# Minibinder mutations at the surface of a Vanrija DUF3224 protein

A phenylalanine on a surface loop is the most distinctive residue of this site on a DUF3224 domain-containing protein from Vanrija. The starting minibinder lays helices 3 and 4 against this loop and the neighbouring strands. All structures and binding outcomes here come from computation, and none is measured experimentally.

Target sequence, possibly one domain of the protein: MPKVTATYKSHGFTNTPLQLTHGQAALAAGQMEQTFSGDMDGYGVSHFTLLPQDTHKSLFEGVQVFDGVLLGRKGTFASTARGVIVDGVVDTNMVIYEGSGTGELAGIRGSGSSRVTFGQTEGIPMSFEVEFQ

Starting binder: SRVEKINAFLDEVAKKDLTKLTNKEIKEFKASQLEKLKKALRKEGFSEDLVEYVEKLFKGAIKGVDKNEKKSTAQSFNFMLGHVKLVVKYND

Structure prediction before any mutation:
């Protein structure tokens, strides 16, 4: 299974509190833009919802879209983007939505991960394991 | 409400245009605002556990100033301020 190793810069951050009609829970919508280098060369955007579990831990779930070249194949794909923020460290897991690939990325499937500490916006590692069907 | 008071402080912090400052000035600004925020959180009765976590997040943001482009630093800091709002709300 081909491995994809990339780094990215993150930018275009937003973080918007959400009002709950019936609940006391804190909730926020987040957004991030990414520029990739390495085995992925292109652009990404993610939208996610953040939910605290305790003072030091928050969950998040959302989606990410990539537009560019992956392992020399030009196209787009979409994935889940979900994980945790624990003590300021963000751990993300991504699962590629089957059927989301376009162009030369048609048939892409797989999963990936990334880890970053709050405050770092450049040289952030991201990896995927992919296959094409 | 005490959440509204903290959010108003954080909104004022977010107005600062960090792209107009040197890295030294950015670090000094973040450190100064951290101390004001810690005092505000304590005045409003929030726990020391929350204060310590907020301090940890700010110290990470200060540490990152020399490692990032200024525009990315400013955007990342504003995202962190939003995360602080979320955690403060959770602790209310």
């Amino acid at each position: 299974m081909p491995k994809v190793t990339a780094t990215y810069k993150s930018h275009g951050f937003t973080n918007t509190p959400l009002q709950l009609t019936h609940g006391q829970a804190a909730l926020a919508a987040g957004q991030m833009e990414q520029t990739f280098s390495g085995d992925m060369d292109g652009y990404g955007v993610s939208h996610f919802t953040l939910l605290p579990q305790d003072t030091h831990k928050s969950l998040f779930e959302g989606v990410q879209v990539f537009d560019g070249v992956l392992l020399g194949r030009k196209g787009t794909f979409a994935s889940t983007a979900r994980g945790v923020i624990v003590d300021g460290v963000v751990d993300t897991n991504m699962v590629i939505y089957e059927g989301s690939g376009t162009g030369e990325l048609a048939g892409i499937r797989g999963s990936g991960s990334s880890r970053v500490t709050f405050g770092q916006t450049e040289g952030i590692p991201m990896s995927f394991e992919v296959e094409f069907q | 409400s005490r959440v509204e008071k903290i959010n108003a402080f954080l909104d004022e912090v977010a107005k600062k245009d960090l792209t107009k400052l040197t890295n030294k000035e950015i670090k000094e600004f973040k450190a100064s605002q951290l101390e004001k925020l810690k005092k505000a959180l304590r005045k409003e009765g929030f726990s020391e556990d929350l204060v310590e976590y907020v301090e940890k997040l700010f110290k990470g943001a200060i540490k990152g100033v020399d490692k990032n482009e200024k525009k990315s630093t400013a955007q990342s800091f504003n995202f962190m301020l939003g995360h602080v709002k979320l955690v403060v709300k959770y602790n209310d």

Each round mutates the best binder so far, called the parent, and is compared with it. Mutated residues always belong to the binder.

## Round 1: Leu57 to Glu, Ser72 to Ala, Leu86 to Lys

Leu57 in helix 3 rests on target Phe118. In helix 4, Ser72 touches target Thr121, and Leu86 covers a nonpolar patch formed by target Ala26, Leu27, Ala28, Leu50 and Pro52. The variant ranks far worse and cannot be placed reliably. Charges at nonpolar contacts are a plausible cause, though the mutations are not separated.

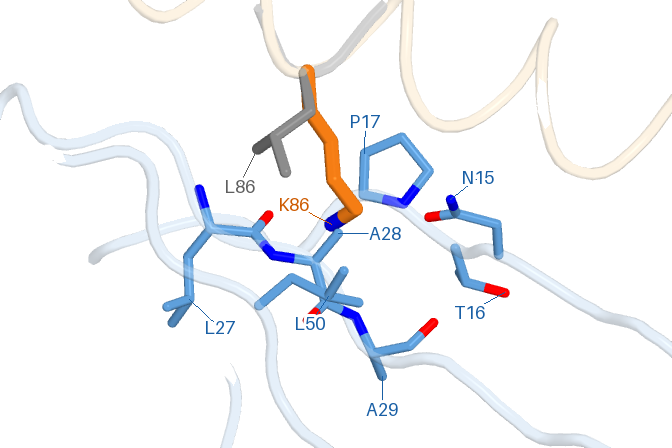
Leu86 to Lys, overlaid on the parent's pose near target Leu27, Ala28 and Leu50, with the old side chain gray, the new one orange and target residues blue. In every panel, a dashed line is a polar contact in that particular model; a bond that most other predictions lack is treated as absent in the text.

## Round 2: Asp49 to Arg, Leu50 to Tyr, Lys67 to Leu

In helix 3, Asp49 hydrogen-bonds to target His56, Leu50 lies against target Thr55, and Lys67 grazes target Glu122. Predicted binding is sharply reduced. The model finds no dependable arrangement, so contacts cannot identify the cause.

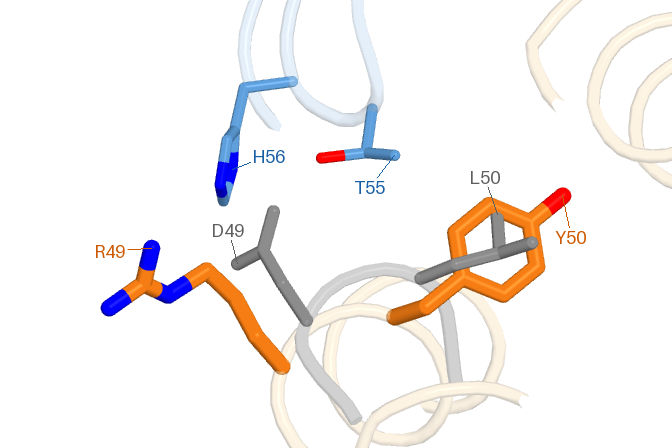
Asp49 to Arg and Leu50 to Tyr beside target Thr55 and His56.

## Round 3: Asp49 to Ser

This mutation shortens the side chain bonded to target His56 and removes its charge. Predicted binding is essentially unchanged, and the parent stays. Ser49 only brushes target Thr55 and His56, suggesting that the hydrogen bond is dispensable.

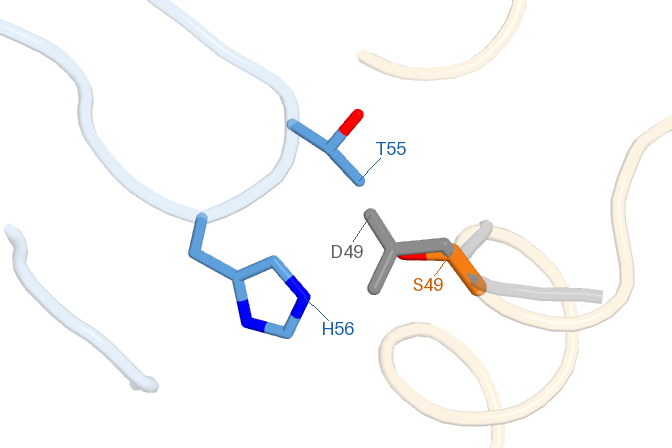
Asp49 to Ser beside target Thr55 and His56.

## Round 4: Leu57 to Phe

An aromatic ring replaces the leucine against target Phe118. The design ranks much lower. Phe57 reaches target Gly88 as well as Phe118, but binder Tyr53 loses its hydrogen bond to the Gly88 backbone. The ring may be too bulky, shifting helix 3.

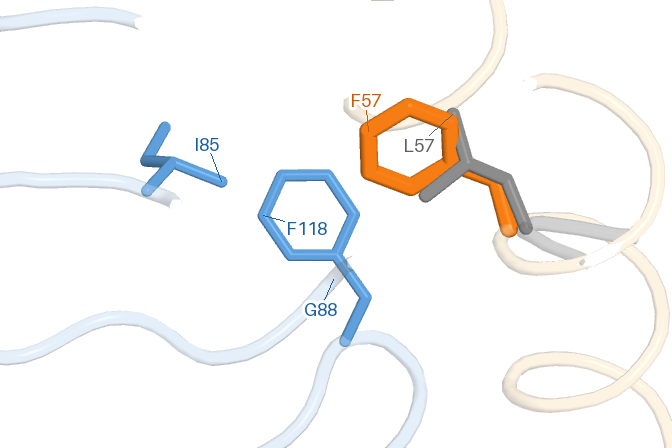
Leu57 to Phe with target Ile85, Gly88 and Phe118.

## Round 5: Phe79 to Gly

Phe79 in helix 4 contacts target Phe13, Thr14, Asn15 and Phe48, and its backbone hydrogen-bonds to Asn15. Without the ring, the design ranks about level with the parent, which is kept. Gly79 makes little contact, while binder His83 gains a hydrogen bond to target Asn15 and Lys85 meets target Pro17. These gains may offset the loss.

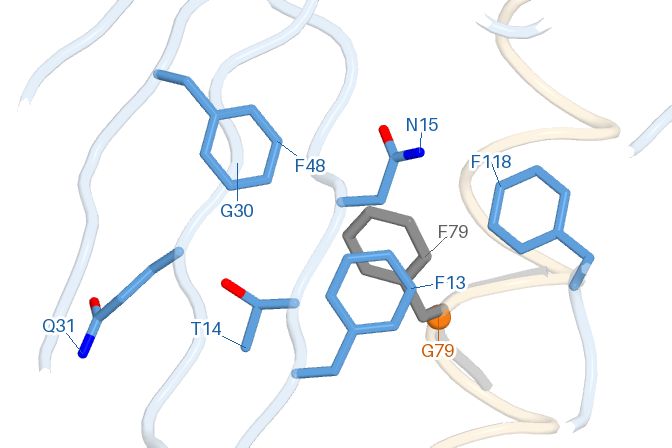
Phe79 to Gly with target Phe13, Thr14, Asn15 and Phe48.

## Round 6: Leu50 to Ser, Phe79 to Met, Gly82 to Leu

Leu50 touches target Thr55, Phe79 spans the surface around target Phe13, and Gly82 in helix 4 skims target Asn15. The combination is expected to reduce affinity greatly. Ser50 nearly loses Thr55, Met79 keeps only Phe13, and Leu82 presses on Phe13 and Thr14. Binder Leu57 leaves target Phe118, so the added bulk may displace the helices, although no single mutation can be blamed.

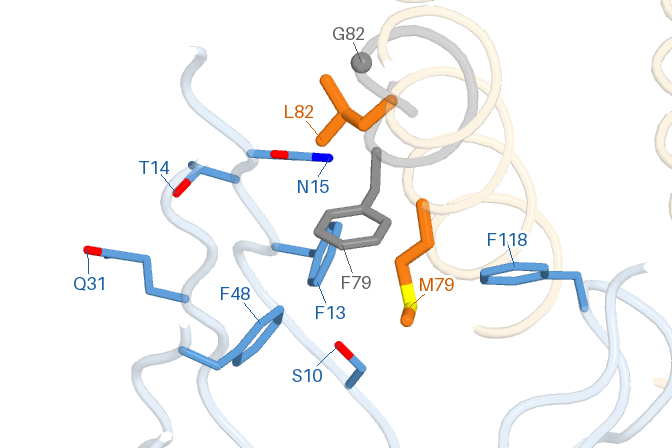
Phe79 to Met and Gly82 to Leu near target Phe13, Thr14 and Asn15.

## Round 7: Asn7 to Asp, Ser76 to Glu, His83 to Tyr

Asn7 in helix 1 has no persistent target contact. In helix 4, Ser76 lightly touches target Phe13, Gly119 and Thr121, and His83 leans on target Phe118. Predicted binding is improved, and this variant becomes the parent.

Asp7 remains off the interface. Glu76 lies against Phe13 and Thr121 and hydrogen-bonds to the Gly119 backbone. Tyr83 keeps Phe118, reaches target Ser58 and Ile85, and hydrogen-bonds to Ser58. The longer side chains probably fill space while finding polar partners, but their separate contributions are unknown.

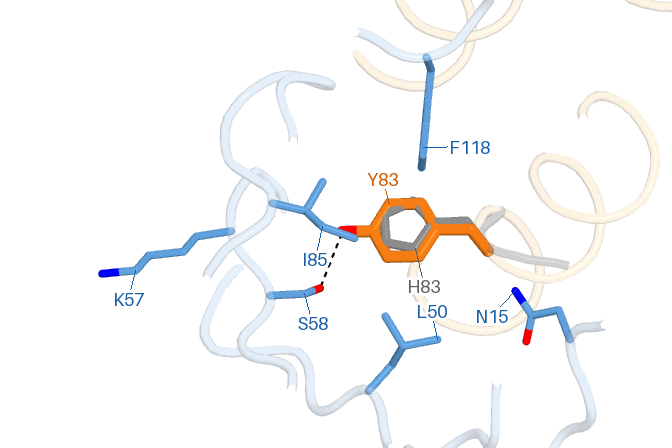
His83 to Tyr with target Ser58, Ile85 and Phe118.

## Round 8: Glu69 to Lys, Gln75 to Phe, Phe79 to Met

Glu69, in the loop before helix 4, forms a salt bridge with target Lys9 but also lies near the like-charged target Glu122. Gln75 hydrogen-bonds to the target Gly12 backbone, and Phe79 now also reaches target Phe118. The variant ranks far below the parent. Lys69 lies on Glu122, Phe75 meets target His11, and Met79 retains only target Phe13. Losing the salt bridge and the Gly12 bond may contribute.

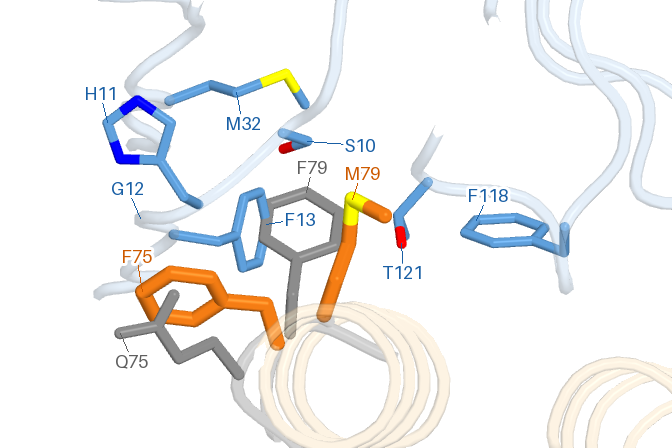
Phe79 to Met and Gln75 to Phe near target His11, Gly12 and Phe13.

## Round 9: Leu86 to Phe

Leu86 occupies the patch between target Ala26 and Pro52. With phenylalanine there, the design ranks worse. The ring keeps the leucine's partners and adds target Leu51, but binder Lys89 loses target Ala26. The patch may be too shallow for a ring.

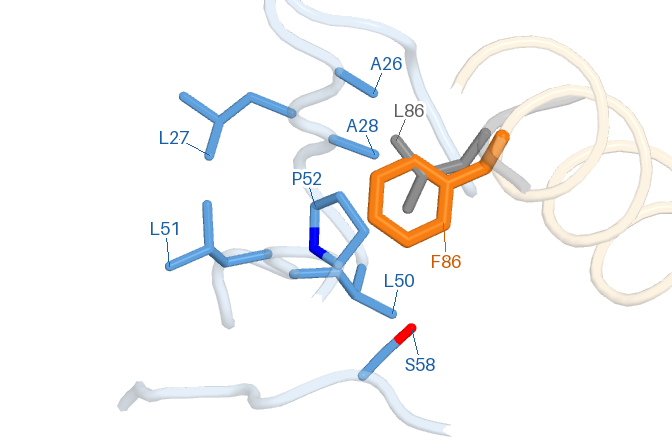
Leu86 to Phe over target Ala26, Leu27, Ala28, Leu50, Leu51 and Pro52.

## Round 10: Tyr53 to Asn, Val87 to Ala, Tyr90 to Pro

Tyr53 in helix 3 lies across target Thr55, His56 and Asp87 and bonds to the Gly88 backbone. In helix 4, Val87 touches target Thr55, while Tyr90 covers target Pro52, Gln53 and Asp54 and bonds to the Gln53 backbone. Predicted binding falls steeply. Asn53 bonds to the Thr55 backbone, Ala87 loses contact, and Pro90 keeps only Pro52. Reduced packing is a likely cause, and proline may also disturb the helix.

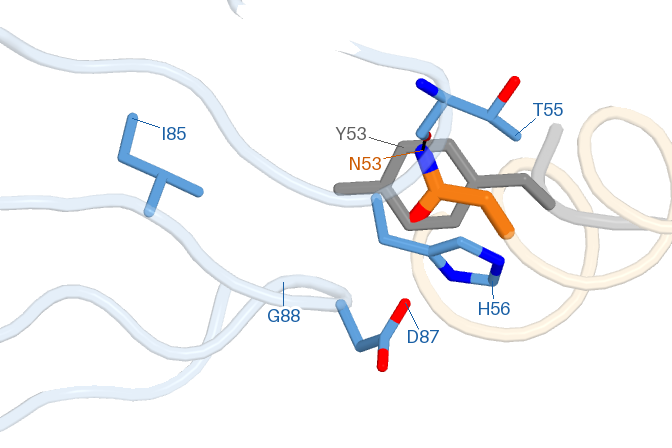
Tyr53 to Asn near target Thr55, His56, Asp87 and Gly88.

## Round 11: Leu57 to Ser

A small polar residue replaces the leucine on target Phe118. This mutation is expected to reduce affinity substantially. Ser57 makes no lasting contact, and binder Tyr53 again loses its bond to target Gly88. Together with round 4, this suggests a need for nonpolar bulk of about leucine's size.

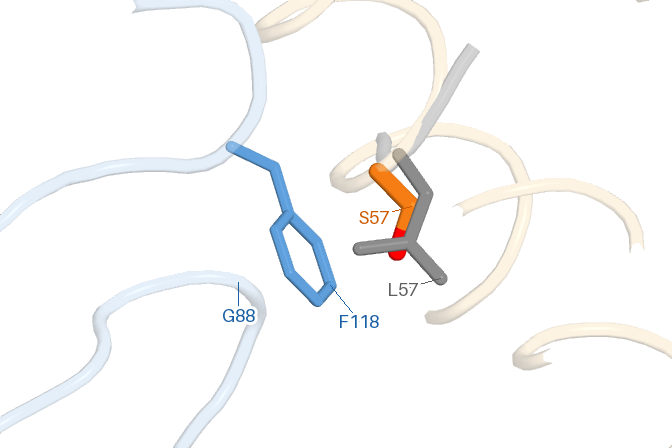
Leu57 to Ser near target Gly88 and Phe118.

## Round 12: Glu76 to Gln, Tyr83 to Phe, Tyr90 to Val

Glu76 bonds to the target Gly119 backbone, Tyr83 to target Ser58, and Tyr90 to the target Gln53 backbone. The result ranks much worse. Gln76 keeps its bond, whereas Phe83 and Val90 lose theirs, and binder Asn68 loses bonds to the backbone of target Gly119 and Thr121. The tyrosine hydroxyls may matter, but neither is tested alone.

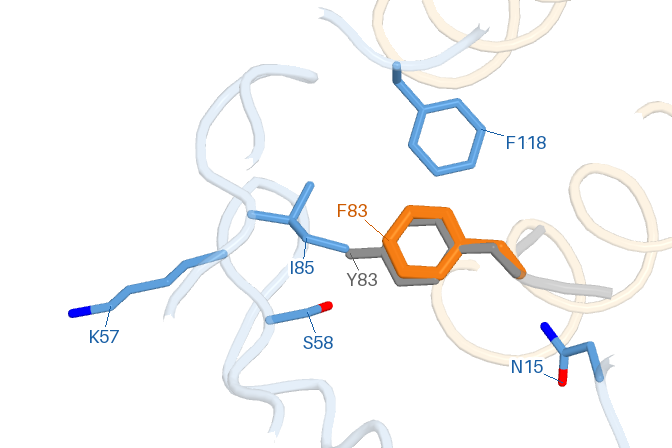
Tyr83 to Phe with target Ser58, Ile85 and Phe118.

## Round 13: Ala61 to Leu

Ala61 in helix 3 just reaches target Gly119. Leucine leaves predicted binding about the same and is not carried forward. It gains contact with target Phe118, perhaps offset by lost hydrogen bonds from binder Asn68 and Ser72 to target Glu122 and Thr121, respectively.

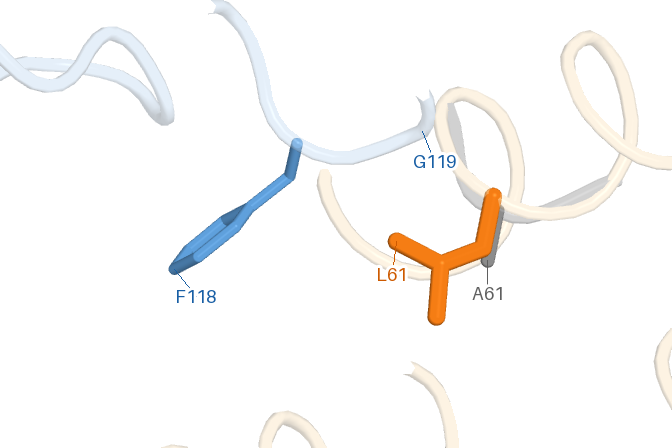
Ala61 to Leu beside target Phe118 and Gly119.

## Round 14: Leu57 to Gln, Phe79 to Thr, Tyr90 to Ser

Leu57 and Phe79 both contact target Phe118, and Tyr90 covers target Pro52 through Asp54. The variant ranks far lower, with no reliable binding geometry. Polar Gln57 is a reasonable suspect given round 11, though the other mutations also remove packing surface.

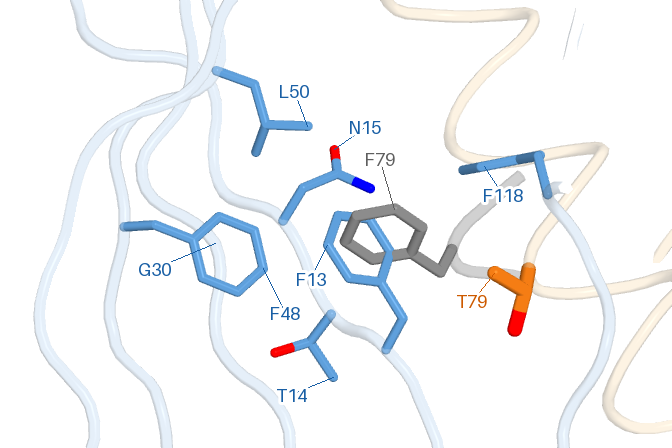
Phe79 to Thr near target Phe13, Asn15, Phe48 and Phe118.

## Round 15: Leu86 to Tyr

A hydroxyl-bearing ring replaces the leucine on the patch around target Ala28. Predicted binding is greatly reduced. Tyr86 keeps target Leu27, Ala28 and Pro52 but loses Ala26 and Leu50. Its extra length and polarity probably suit this nonpolar surface even less than phenylalanine does.

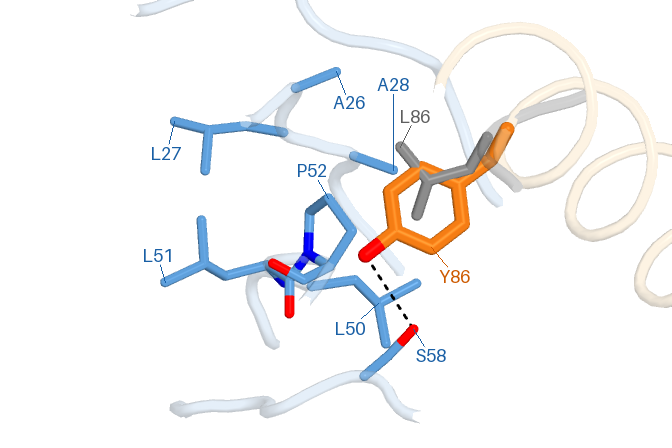
Leu86 to Tyr over target Ala26, Leu27, Ala28, Leu50 and Pro52.

## Round 16: Gly60 to Leu

Gly60 in helix 3 makes only glancing contact with target Phe118 and Gly119. The mutant ranks higher and becomes the parent. Leu60 nestles against target Gly88, Thr117 and Phe118, and binder Lys56 gains a salt bridge with target Asp87. Leucine likely fills an empty space and may also steady the helix.

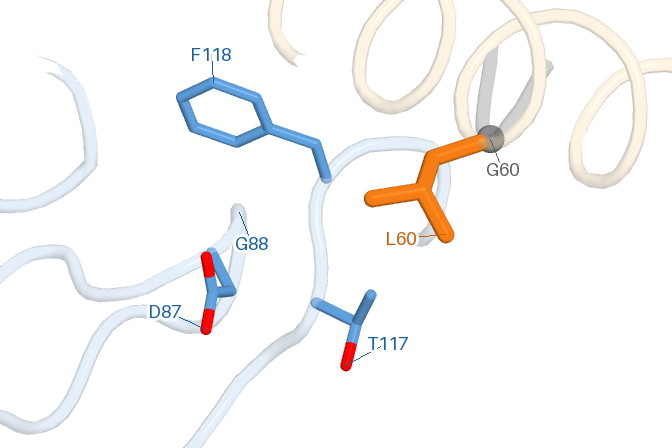
Gly60 to Leu with target Asp87, Gly88, Thr117 and Phe118.

## Round 17: Leu86 to Val

This mutation shortens the side chain on the patch between target Ala26 and Pro52. It is expected to reduce affinity. Val86 keeps those residues but no longer reaches target Leu27, Ala28 or Leu50. Valine appears too short where the rings appear too large.

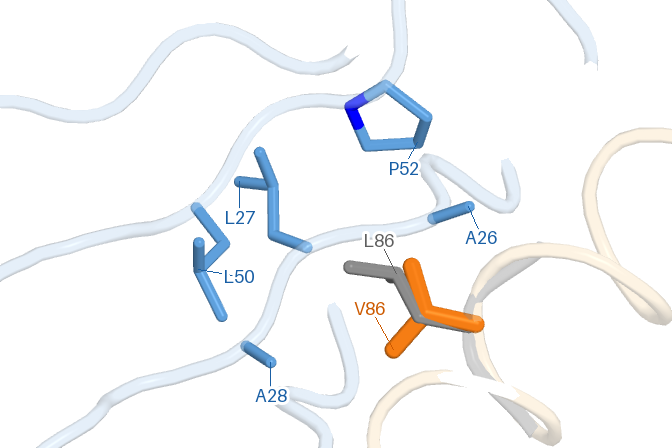
Leu86 to Val over target Ala26, Leu27, Ala28, Leu50 and Pro52.

## Round 18: Leu60 to Met

Leu60 contacts target Gly88, Thr117 and Phe118. Methionine ranks about equally, and leucine is retained. Met60 loses Thr117 but keeps the others, suggesting that either nonpolar chain fills the space adequately.

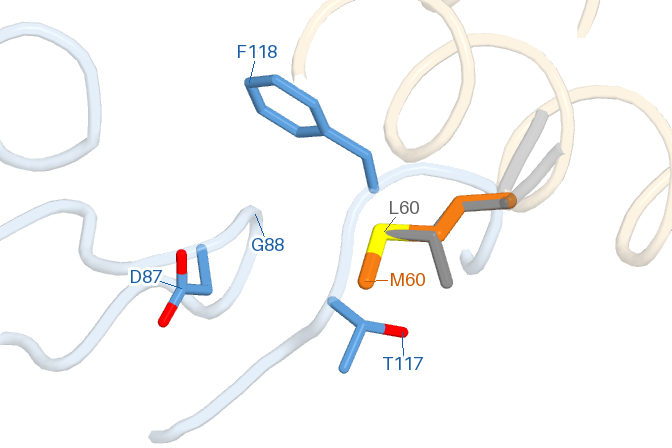
Leu60 to Met with target Gly88, Thr117 and Phe118.

## The final design

The best design is the round 16 variant, carrying Asn7 to Asp, Gly60 to Leu, Ser76 to Glu and His83 to Tyr. It ranks far better than the start, and its interface is predicted with confidence.

Final binder: SRVEKIDAFLDEVAKKDLTKLTNKEIKEFKASQLEKLKKALRKEGFSEDLVEYVEKLFKLAIKGVDKNEKKSTAQEFNFMLGYVKLVVKYND

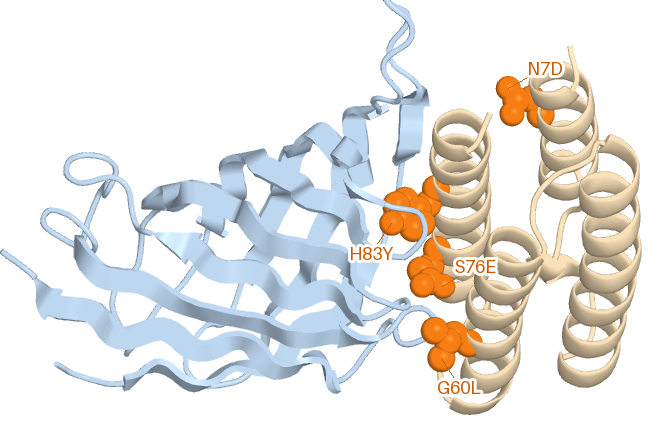
The whole final complex, with the target pale blue, the binder pale orange and side chains that differ from the start as orange spheres.

## What the target wants from a binder

The predictions favor close nonpolar packing around target Phe118, with leucine at binder position 57 and leucine or methionine at 60. They also favor leucine at 86, on the patch formed by target Ala26, Leu27, Ala28, Leu50 and Pro52.

Around these anchors, they favor side chains that combine packing with hydrogen bonds: Tyr53 toward target Gly88, Glu76 toward target Gly119, Tyr83 toward target Ser58, and Tyr90 toward target Gln53. This evidence is less direct, because these residues change only in combinations. Positions 49, 61 and 79 each tolerate the single mutation tested, without gain.

The predictions argue against aromatic or small polar residues at 57, rings or valine at 86, and probably charges at either position. Additional contacts help only when the side chain fits the space available.